# Mutating a nanobody against a DUF2188 domain-containing protein

The target was a DUF2188 domain-containing protein from Gammaproteobacteria.

Target sequence: MRFICEIGSDEHLVEADTFEAAAEAAARAHADVRGEAGGSYTVKVSEANEADFPLVSGEDYQVRLGD

Starting nanobody, numbered sequentially along the chain: EVQLVESGGGLVQAGGSLRLFCAASGFTDRDYSMAWLRQAPGKRREWVADISSGGIADYADSVKDRFTISRDNAKNTVSLQMNSLKPEDTAIYFCARRERIPIPGYPGVWKLGDYWGQGTQVTVSS

In silico complex, binder last:
């Protein structure tokens, strides 16, 4: 499945099996690109439509990195 | 050079119709989805409709059954037929395409970029 993951002002497209897996993958990529060692990230996850836009509803997931 | 140009906006009374056009140029591939988004003053940009390269359309619930998106691949244009217009449809309408930007080391994750035009104003009066 494909998901749109919003972290702050950034949006990512993620291929994953679940909403939770998508949130984790987006947070890891987001943190690494920004040079962040870890932390807590709020990720809004929606299923992606065919044009890679989020559906109207999305759910917030808390992802903690740096364990 | 990638360009998206919207046209066809204007002032119309509630219950009326408008047809918007989007001309796309500078893209090197033809397997892409196109979308219409809109933004009213002081509100977030919202997705309205999109259409795949194969002509599969999808719509936001607020416009379903009133708006019709279509595309002409030979002319590289996308259009939005808007019927039964309401004052809440008042907005700047943008034609858009998303770009998938790969992230090294993260297969299956892309940053999303946008190509979009300057917008065309639609104003629906009561």
């Amino acid at each position: 499945m494909r998901f749109i993951c919003e972290i702050g002002s950034d949006e990512h497209l993620v291929e994953a099996d679940t909403f939770e897996a998508a949130a984790e993958a987006a947070a890891r990529a987001h943190a690494d690109v920004r040079g962040e060692a870890g932390g807590s990230y709020t990720v809004k996850v929606s299923e992606a439509n065919e044009a890679d836009f989020p559906l109207v509803s999305g759910e917030d997931y808390q992802v903690r990195l740096g364990d | 050079e990638v360009q998206l140009v919207e046209s066809g906006g204007g002032l119309v009374q509630a219950g009326g119709s408008l047809r918007l056009f989007c001309a796309a140029s500078g893209f090197t591939d033809r397997d892409y989805s196109m979308a219409w988004l809109r933004q009213a003053p002081g509100k977030r940009r919202e997705w309205v409709a999109d259409i795949s390269s194969g002509g599969i359309a999808d719509y936001a619930d607020s416009v379903k059954d009133r708006f019709t998106i279509s595309r002409d691949n030979a002319k590289n244009t996308v259009s939005l037929q808007m019927n039964s217009l309401k004052p809440e449809d008042t907005a700047i309408y943008f034609c858009a395409r998303r770009e998938r930007i790969p992230i090294p080391g993260y297969p299956g994750v892309w940053k999303l970029g946008d190509y979009w035009g300057q917008g065309t104003q639609v104003t629906v009066s009561s």

All structures and binding outcomes here were computed predictions, not laboratory measurements.

## Val109Ile + Lys111Arg + Gly113Ser

Three mutations in the binder's CDR3 loop, Val109Ile + Lys111Arg + Gly113Ser, gave a better predicted binder. The larger isoleucine kept valine's contacts with target His12 and Val14 and also reached the helix residues Ala25 and Ala29. Arginine gave up lysine's salt bridge to target Asp10, and neither residue at binder position 113 engaged the target steadily. No single mutation could be credited, and all three entered the working design.

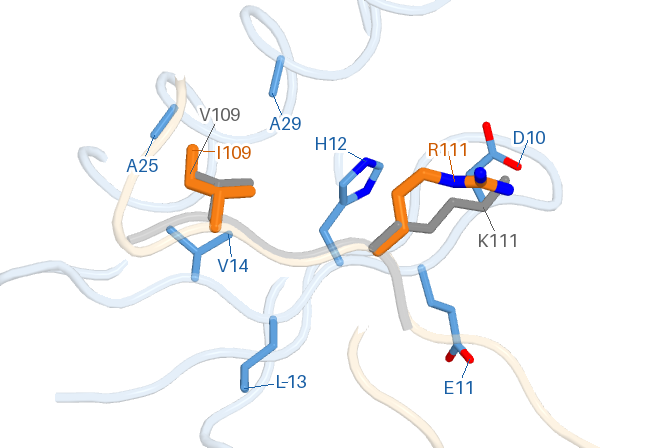
Val109Ile and Lys111Arg, with old side chains in gray, new ones in orange, and target residues including Asp10, His12, Val14, Ala25 and Ala29 in blue. Throughout, dashed lines are the polar contacts of just the one model drawn; some don't hold up in repeat predictions, and the text doesn't count them.

## Ile109Val + Leu112Arg

Predicted binding was far weaker with Ile109Val + Leu112Arg. Valine no longer reached the target helix. Binder Leu112 had rested against target Ile4, Glu11, His12 and Leu13, and arginine lost the last two. It formed a salt bridge with Glu11, while binder Arg98 lost its own. Competition for that carboxylate may have added to the cost of reduced packing, and both mutations were dropped.

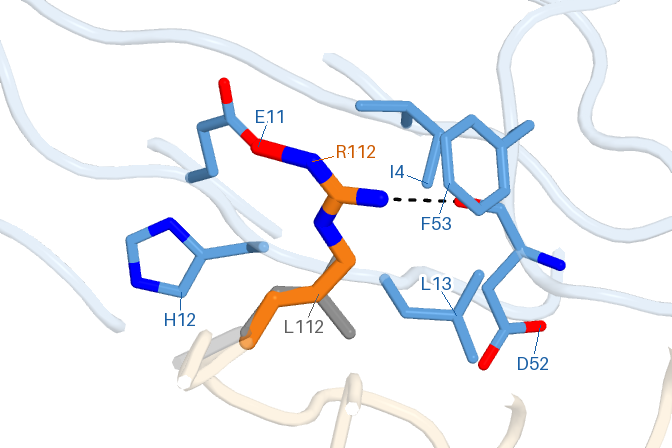
Leu112Arg among target residues including Ile4, Glu11, His12, Leu13 and Asp52.

## Arg98Lys

Arg98Lys, in CDR3, was expected to reduce affinity. Arginine had formed a salt bridge with target Glu11, lain against Asp52 and Phe53, and hydrogen-bonded to the Asp52 backbone. Lysine preserved all but the hydrogen bond. Positive charge alone therefore seemed insufficient, perhaps because arginine's broad guanidinium group can serve several partners at once.

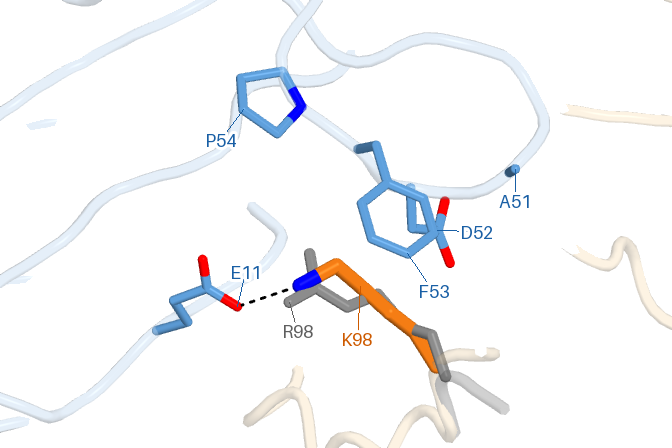
Arg98Lys beside target Glu11, Asp52 and Phe53.

## Arg98Met

With Arg98Met, predicted affinity decreased. The uncharged methionine kept none of arginine's interactions and touched target Leu13 instead. The nanobody settled into a different position, where its Asp50 paired with target Arg2 but several contacts with target Asn49, Ala51 and Phe53 disappeared. This suggested that Arg98 helped to orient the whole binder.

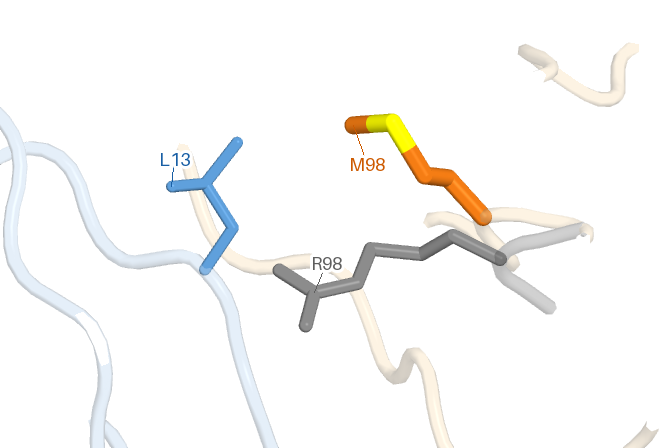
Arg98Met near target Leu13, with the old binder superimposed on the new pose.

## Ala35Ser

The CDR1 mutation Ala35Ser was predicted to be harmful. Both alanine and serine sat against target Phe53, so the contacts alone did not explain the result. One possibility was that a hydroxyl beside the aromatic ring gave up water without finding a good hydrogen-bonding partner.

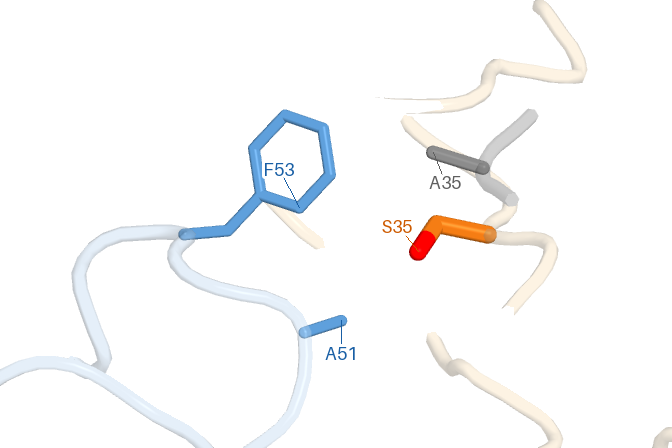
Ala35Ser next to target Ala51 and Phe53.

## Arg98Lys + Tyr106Ser

The design carrying Arg98Lys + Tyr106Ser was a far poorer predicted binder. In the working design, Tyr106 of CDR3 lay along the target helix at Arg28, Ala29 and Asp32. The mutant could not be placed reliably on the target, leaving its contacts unknown. Since Arg98Lys alone had cost less, removing the tyrosine probably added to the damage.

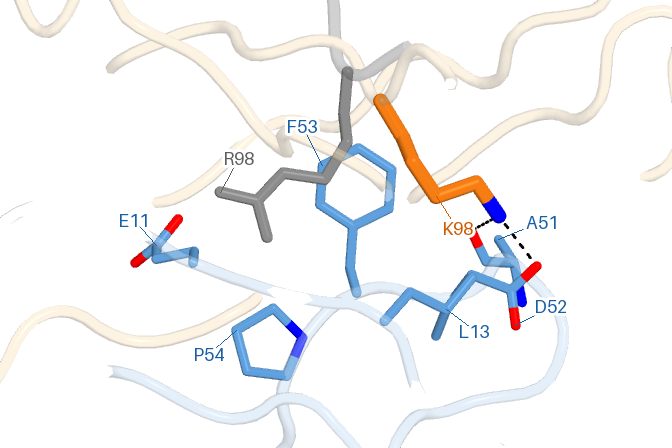
Arg98Lys with target residues including Glu11, Leu13, Asp52 and Phe53.

## Ala35Asp

Ala35Asp made predicted binding weaker. Aspartate still touched target Phe53, but binder Ser33 lost its contact with target Ala51, and binder Asp50 lost its hydrogen bond to target Asn49. A carboxylate is costly to bury against a nonpolar ring. Together with the serine result, this suggested that the site suited alanine's methyl group better than a polar side chain.

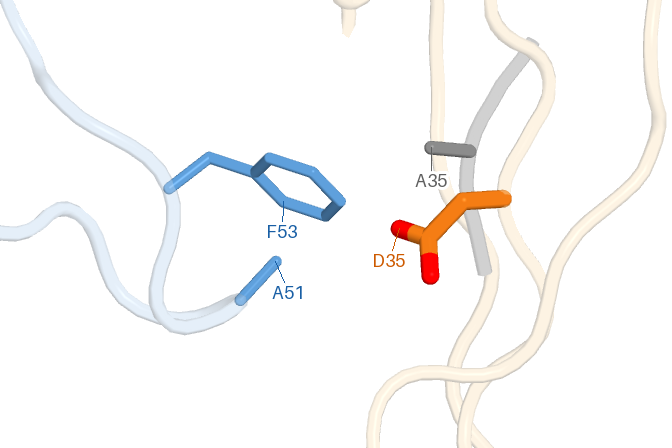
Ala35Asp alongside target Ala51 and Phe53.

## Ser33Leu + Arg100Lys

Predicted affinity decreased with Ser33Leu + Arg100Lys. In CDR1, leucine stayed against target Ala51 but could not reproduce serine's hydrogen bond to its backbone. In CDR3, lysine still touched target Leu13 and avoided arginine's close approach to the like-charged Arg2, but lost the salt bridge to target Asp52. The hydrogen bond from binder Asp50 to target Asn49 also vanished. Either mutation could have been responsible, and neither was kept.

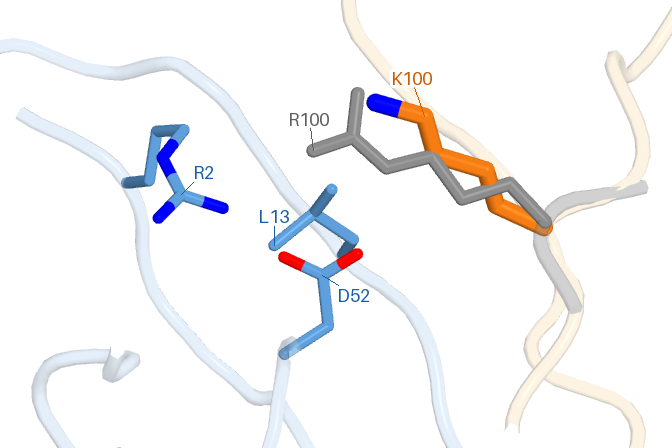
Arg100Lys with target Arg2, Leu13 and Asp52.

## Asp58Tyr + Leu112Phe

Asp58Tyr + Leu112Phe was predicted to be harmless, leaving affinity about the same. In CDR2, Asp58 had only grazed target Asn49, whereas tyrosine leaned on target Glu50. Phenylalanine kept leucine's packing partners and added target Asp52, but lost the backbone hydrogen bond to Glu11. Binder Trp47 and Trp116 gained contacts, while binder Tyr106 lost touch with target Arg28. Gains and losses may have cancelled, and the working design stayed unchanged.

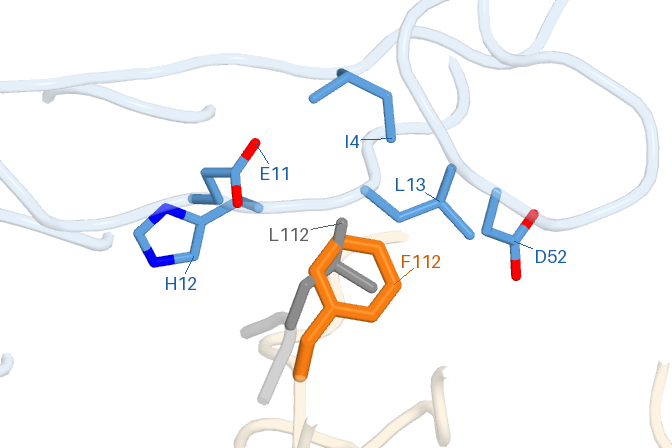
Leu112Phe among target Ile4, Glu11, His12, Leu13 and Asp52.

## Asp50Val + Leu112Tyr

Combining Asp50Val + Leu112Tyr produced a poorer predicted binder. In CDR2, valine kept aspartate's contacts with target Ala51 and Phe53 and added Leu55, but could not hydrogen-bond to Asn49. Tyrosine preserved leucine's interactions and also reached target Asp52. The missing hydrogen bond was a plausible cause, although the tyrosine's bulk or hydroxyl could also have contributed.

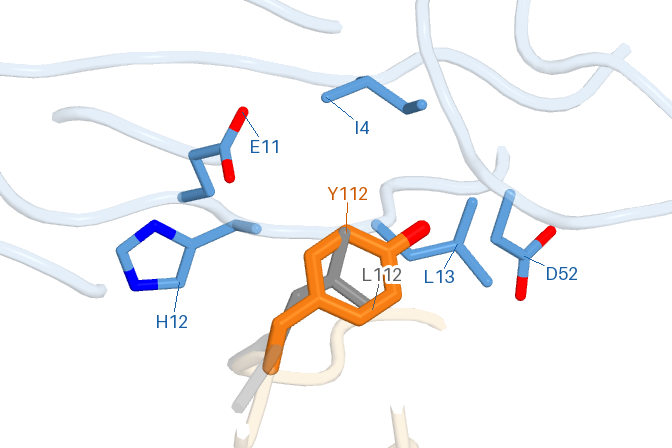
Leu112Tyr with target Ile4, Glu11, His12, Leu13 and Asp52.

## Arg98Glu

The charge reversal Arg98Glu was expected to reduce affinity sharply. It replaced the salt bridge to target Glu11 with neighboring negative charges and lost the interactions with target Asp52, leaving only contact with Phe53. Repulsion probably explained why glutamate fared worse than lysine or neutral methionine.

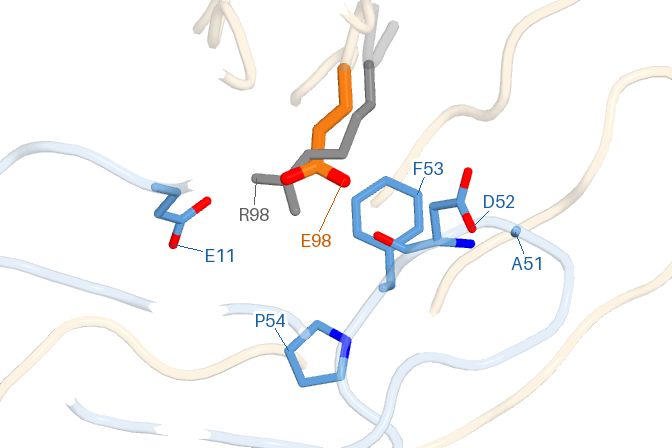
Arg98Glu near target Glu11, Asp52 and Phe53.

## Trp110Val

Predicted affinity was essentially unchanged by Trp110Val in CDR3. Valine kept both the backbone hydrogen bond and the packing with target Leu13, though it no longer reached Glu15. Elsewhere, binder Ser52 came into contact with target Ala51. The large indole ring thus seemed dispensable, but valine offered no clear advantage and was not carried forward.

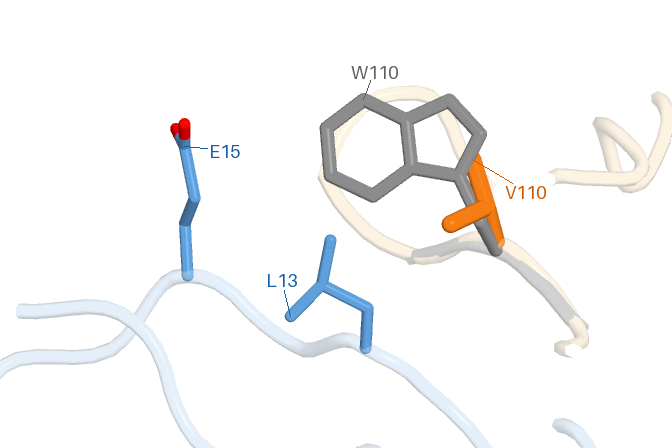
Trp110Val beside target Leu13 and Glu15.

## Ile109Thr

Ile109Thr was expected to enhance affinity and joined the working design. Threonine retained only the contact with target His12, giving up Val14, Ala25 and Ala29. Binder Ser52 gained contact with target Ala51, but that had also happened with Trp110Val to no benefit, so the contacts did not explain the gain. The result did suggest that position 109 had no need to reach the helix.

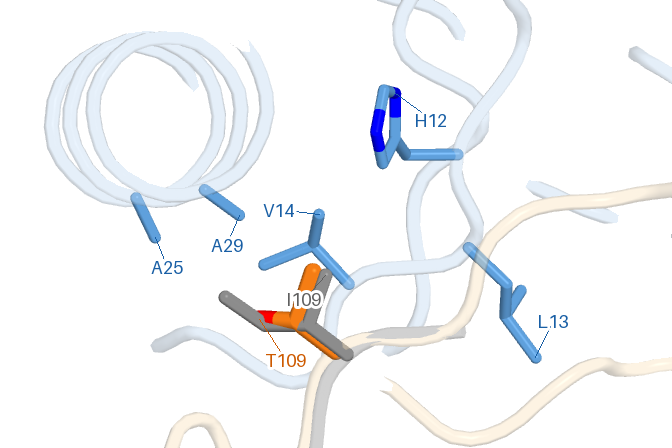
Ile109Thr with target His12, Leu13, Val14, Ala25 and Ala29.

## Trp110His

Made in the new working design, Trp110His was predicted to be harmful. Histidine maintained the backbone hydrogen bond to target Leu13 but lost the packing against both Leu13 and Glu15. Valine had kept the Leu13 packing and been tolerated, so nonpolar contact with that leucine appeared to matter more than aromatic character.

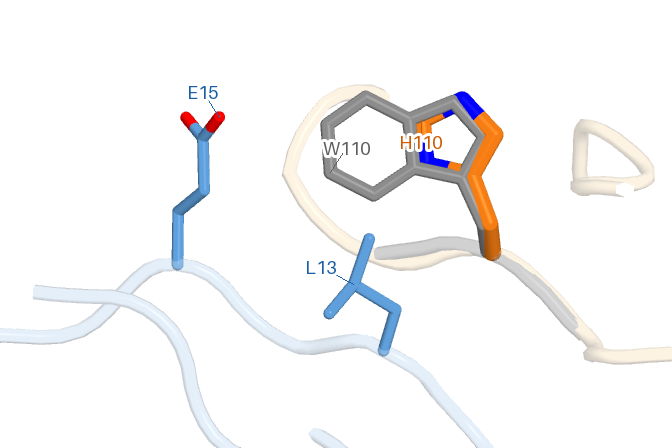
Trp110His next to target Leu13 and Glu15.

## Asp58Gly + Arg98Phe

With Asp58Gly + Arg98Phe, predicted binding was much weaker. Phenylalanine touched target Phe53 but could not replace arginine's polar bonds to Glu11 and Asp52. Glycine removed a marginal contact with target Asn49, and binder Ser52 and Ile56 lost their contacts around target Glu50. Earlier designs made the loss of Arg98 the likelier cause, though a more flexible CDR2 may have contributed.

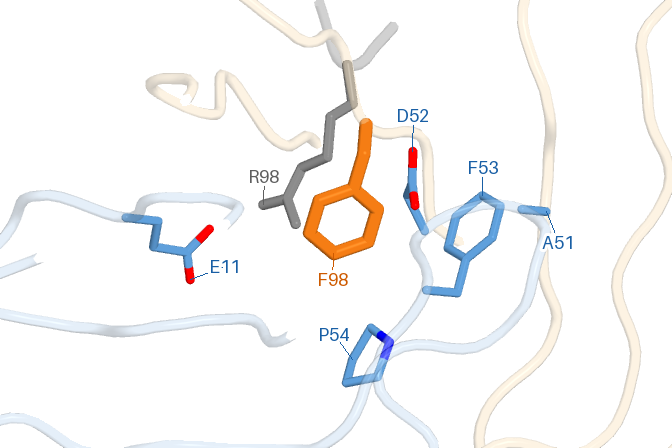
Arg98Phe alongside target Glu11, Asp52 and Phe53.

## Asp29Ser + Pro104Gly

Predicted affinity increased with Asp29Ser + Pro104Gly, and both mutations were carried forward. Neither position, in CDR1 and CDR3 respectively, touched the target consistently before or after. The binder's framework residue Trp47 gained contact with target Phe53. Replacing rigid proline with glycine might have let CDR3 settle differently, or removing a negative charge might have suited this acidic target, but direct contacts offered no explanation.

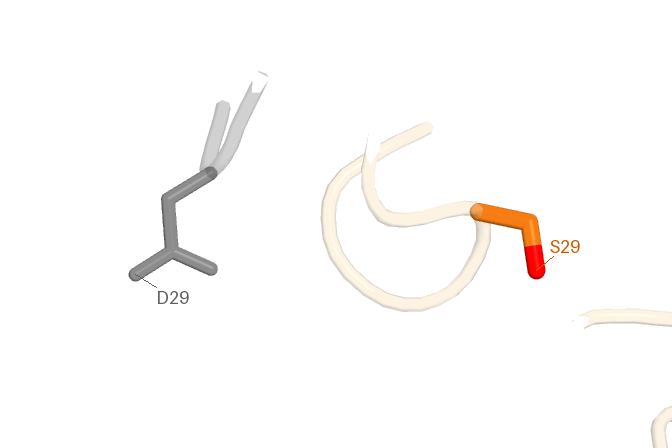
Asp29Ser, with the old binder superimposed on the new pose and no target residue near enough to draw.

## Tyr106Ser

On its own, Tyr106Ser gave a poorer predicted binder and was not kept. Tyrosine had covered target Arg28, Ala29 and Asp32 and hydrogen-bonded to Asp32, whereas serine made no lasting contact. Serine also carries a hydroxyl, but it apparently lacked the length and flat surface to engage the helix.

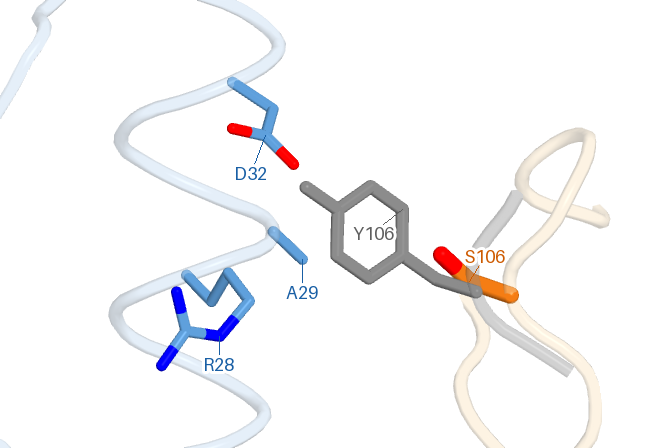
Tyr106Ser with target Arg28, Ala29 and Asp32.

## The resulting design

The best design overall carried Asp29Ser + Pro104Gly + Val109Thr + Lys111Arg + Gly113Ser relative to the starting nanobody. It was a far better predicted binder than the start, and its interface was modelled with confidence.

Final sequence: EVQLVESGGGLVQAGGSLRLFCAASGFTSRDYSMAWLRQAPGKRREWVADISSGGIADYADSVKDRFTISRDNAKNTVSLQMNSLKPEDTAIYFCARRERIPIGGYPGTWRLSDYWGQGTQVTVSS

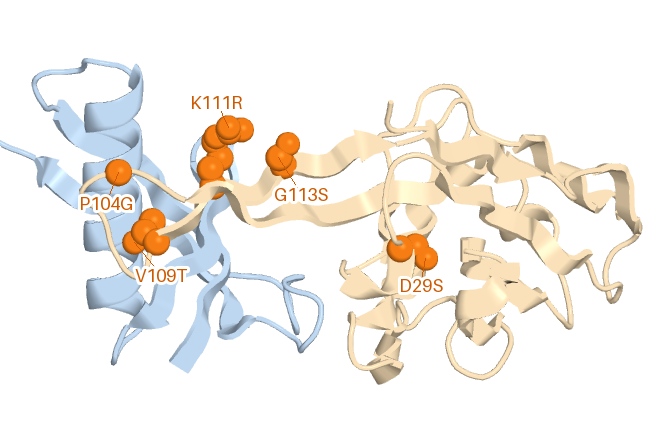
The whole final complex, with the target in pale blue, the binder in pale orange, and side chains that differ from the start as orange spheres.

## What the predictions favored

The clearest preference was for arginine at binder position 98, linking target Glu11 to Asp52 and Phe53. Every design that replaced it had weaker predicted binding, even with lysine.

Along the target strand from Glu11 to Glu15, binder residues 108, 110 and 112 supplied backbone hydrogen bonds. The predictions favored threonine over isoleucine at 109, a nonpolar side chain against target Leu13 at 110, and leucine at 112, where phenylalanine was tolerated in a paired mutation. On the target helix, they favored the reach of binder Tyr106.

Around target Asn49 to Phe53, they favored small, nonpolar alanine at binder position 35. Paired mutations gave more tentative support for keeping the polar bonds of binder Ser33, Asp50 and Arg100.

The changes to avoid, by these predictions, were a negative charge at binder position 98, polar groups at 35, histidine at 110, a short side chain at 106 and probably arginine at 112. Extra contacts alone did not reliably raise predicted affinity, and the designs that improved it left the central polar interactions in place.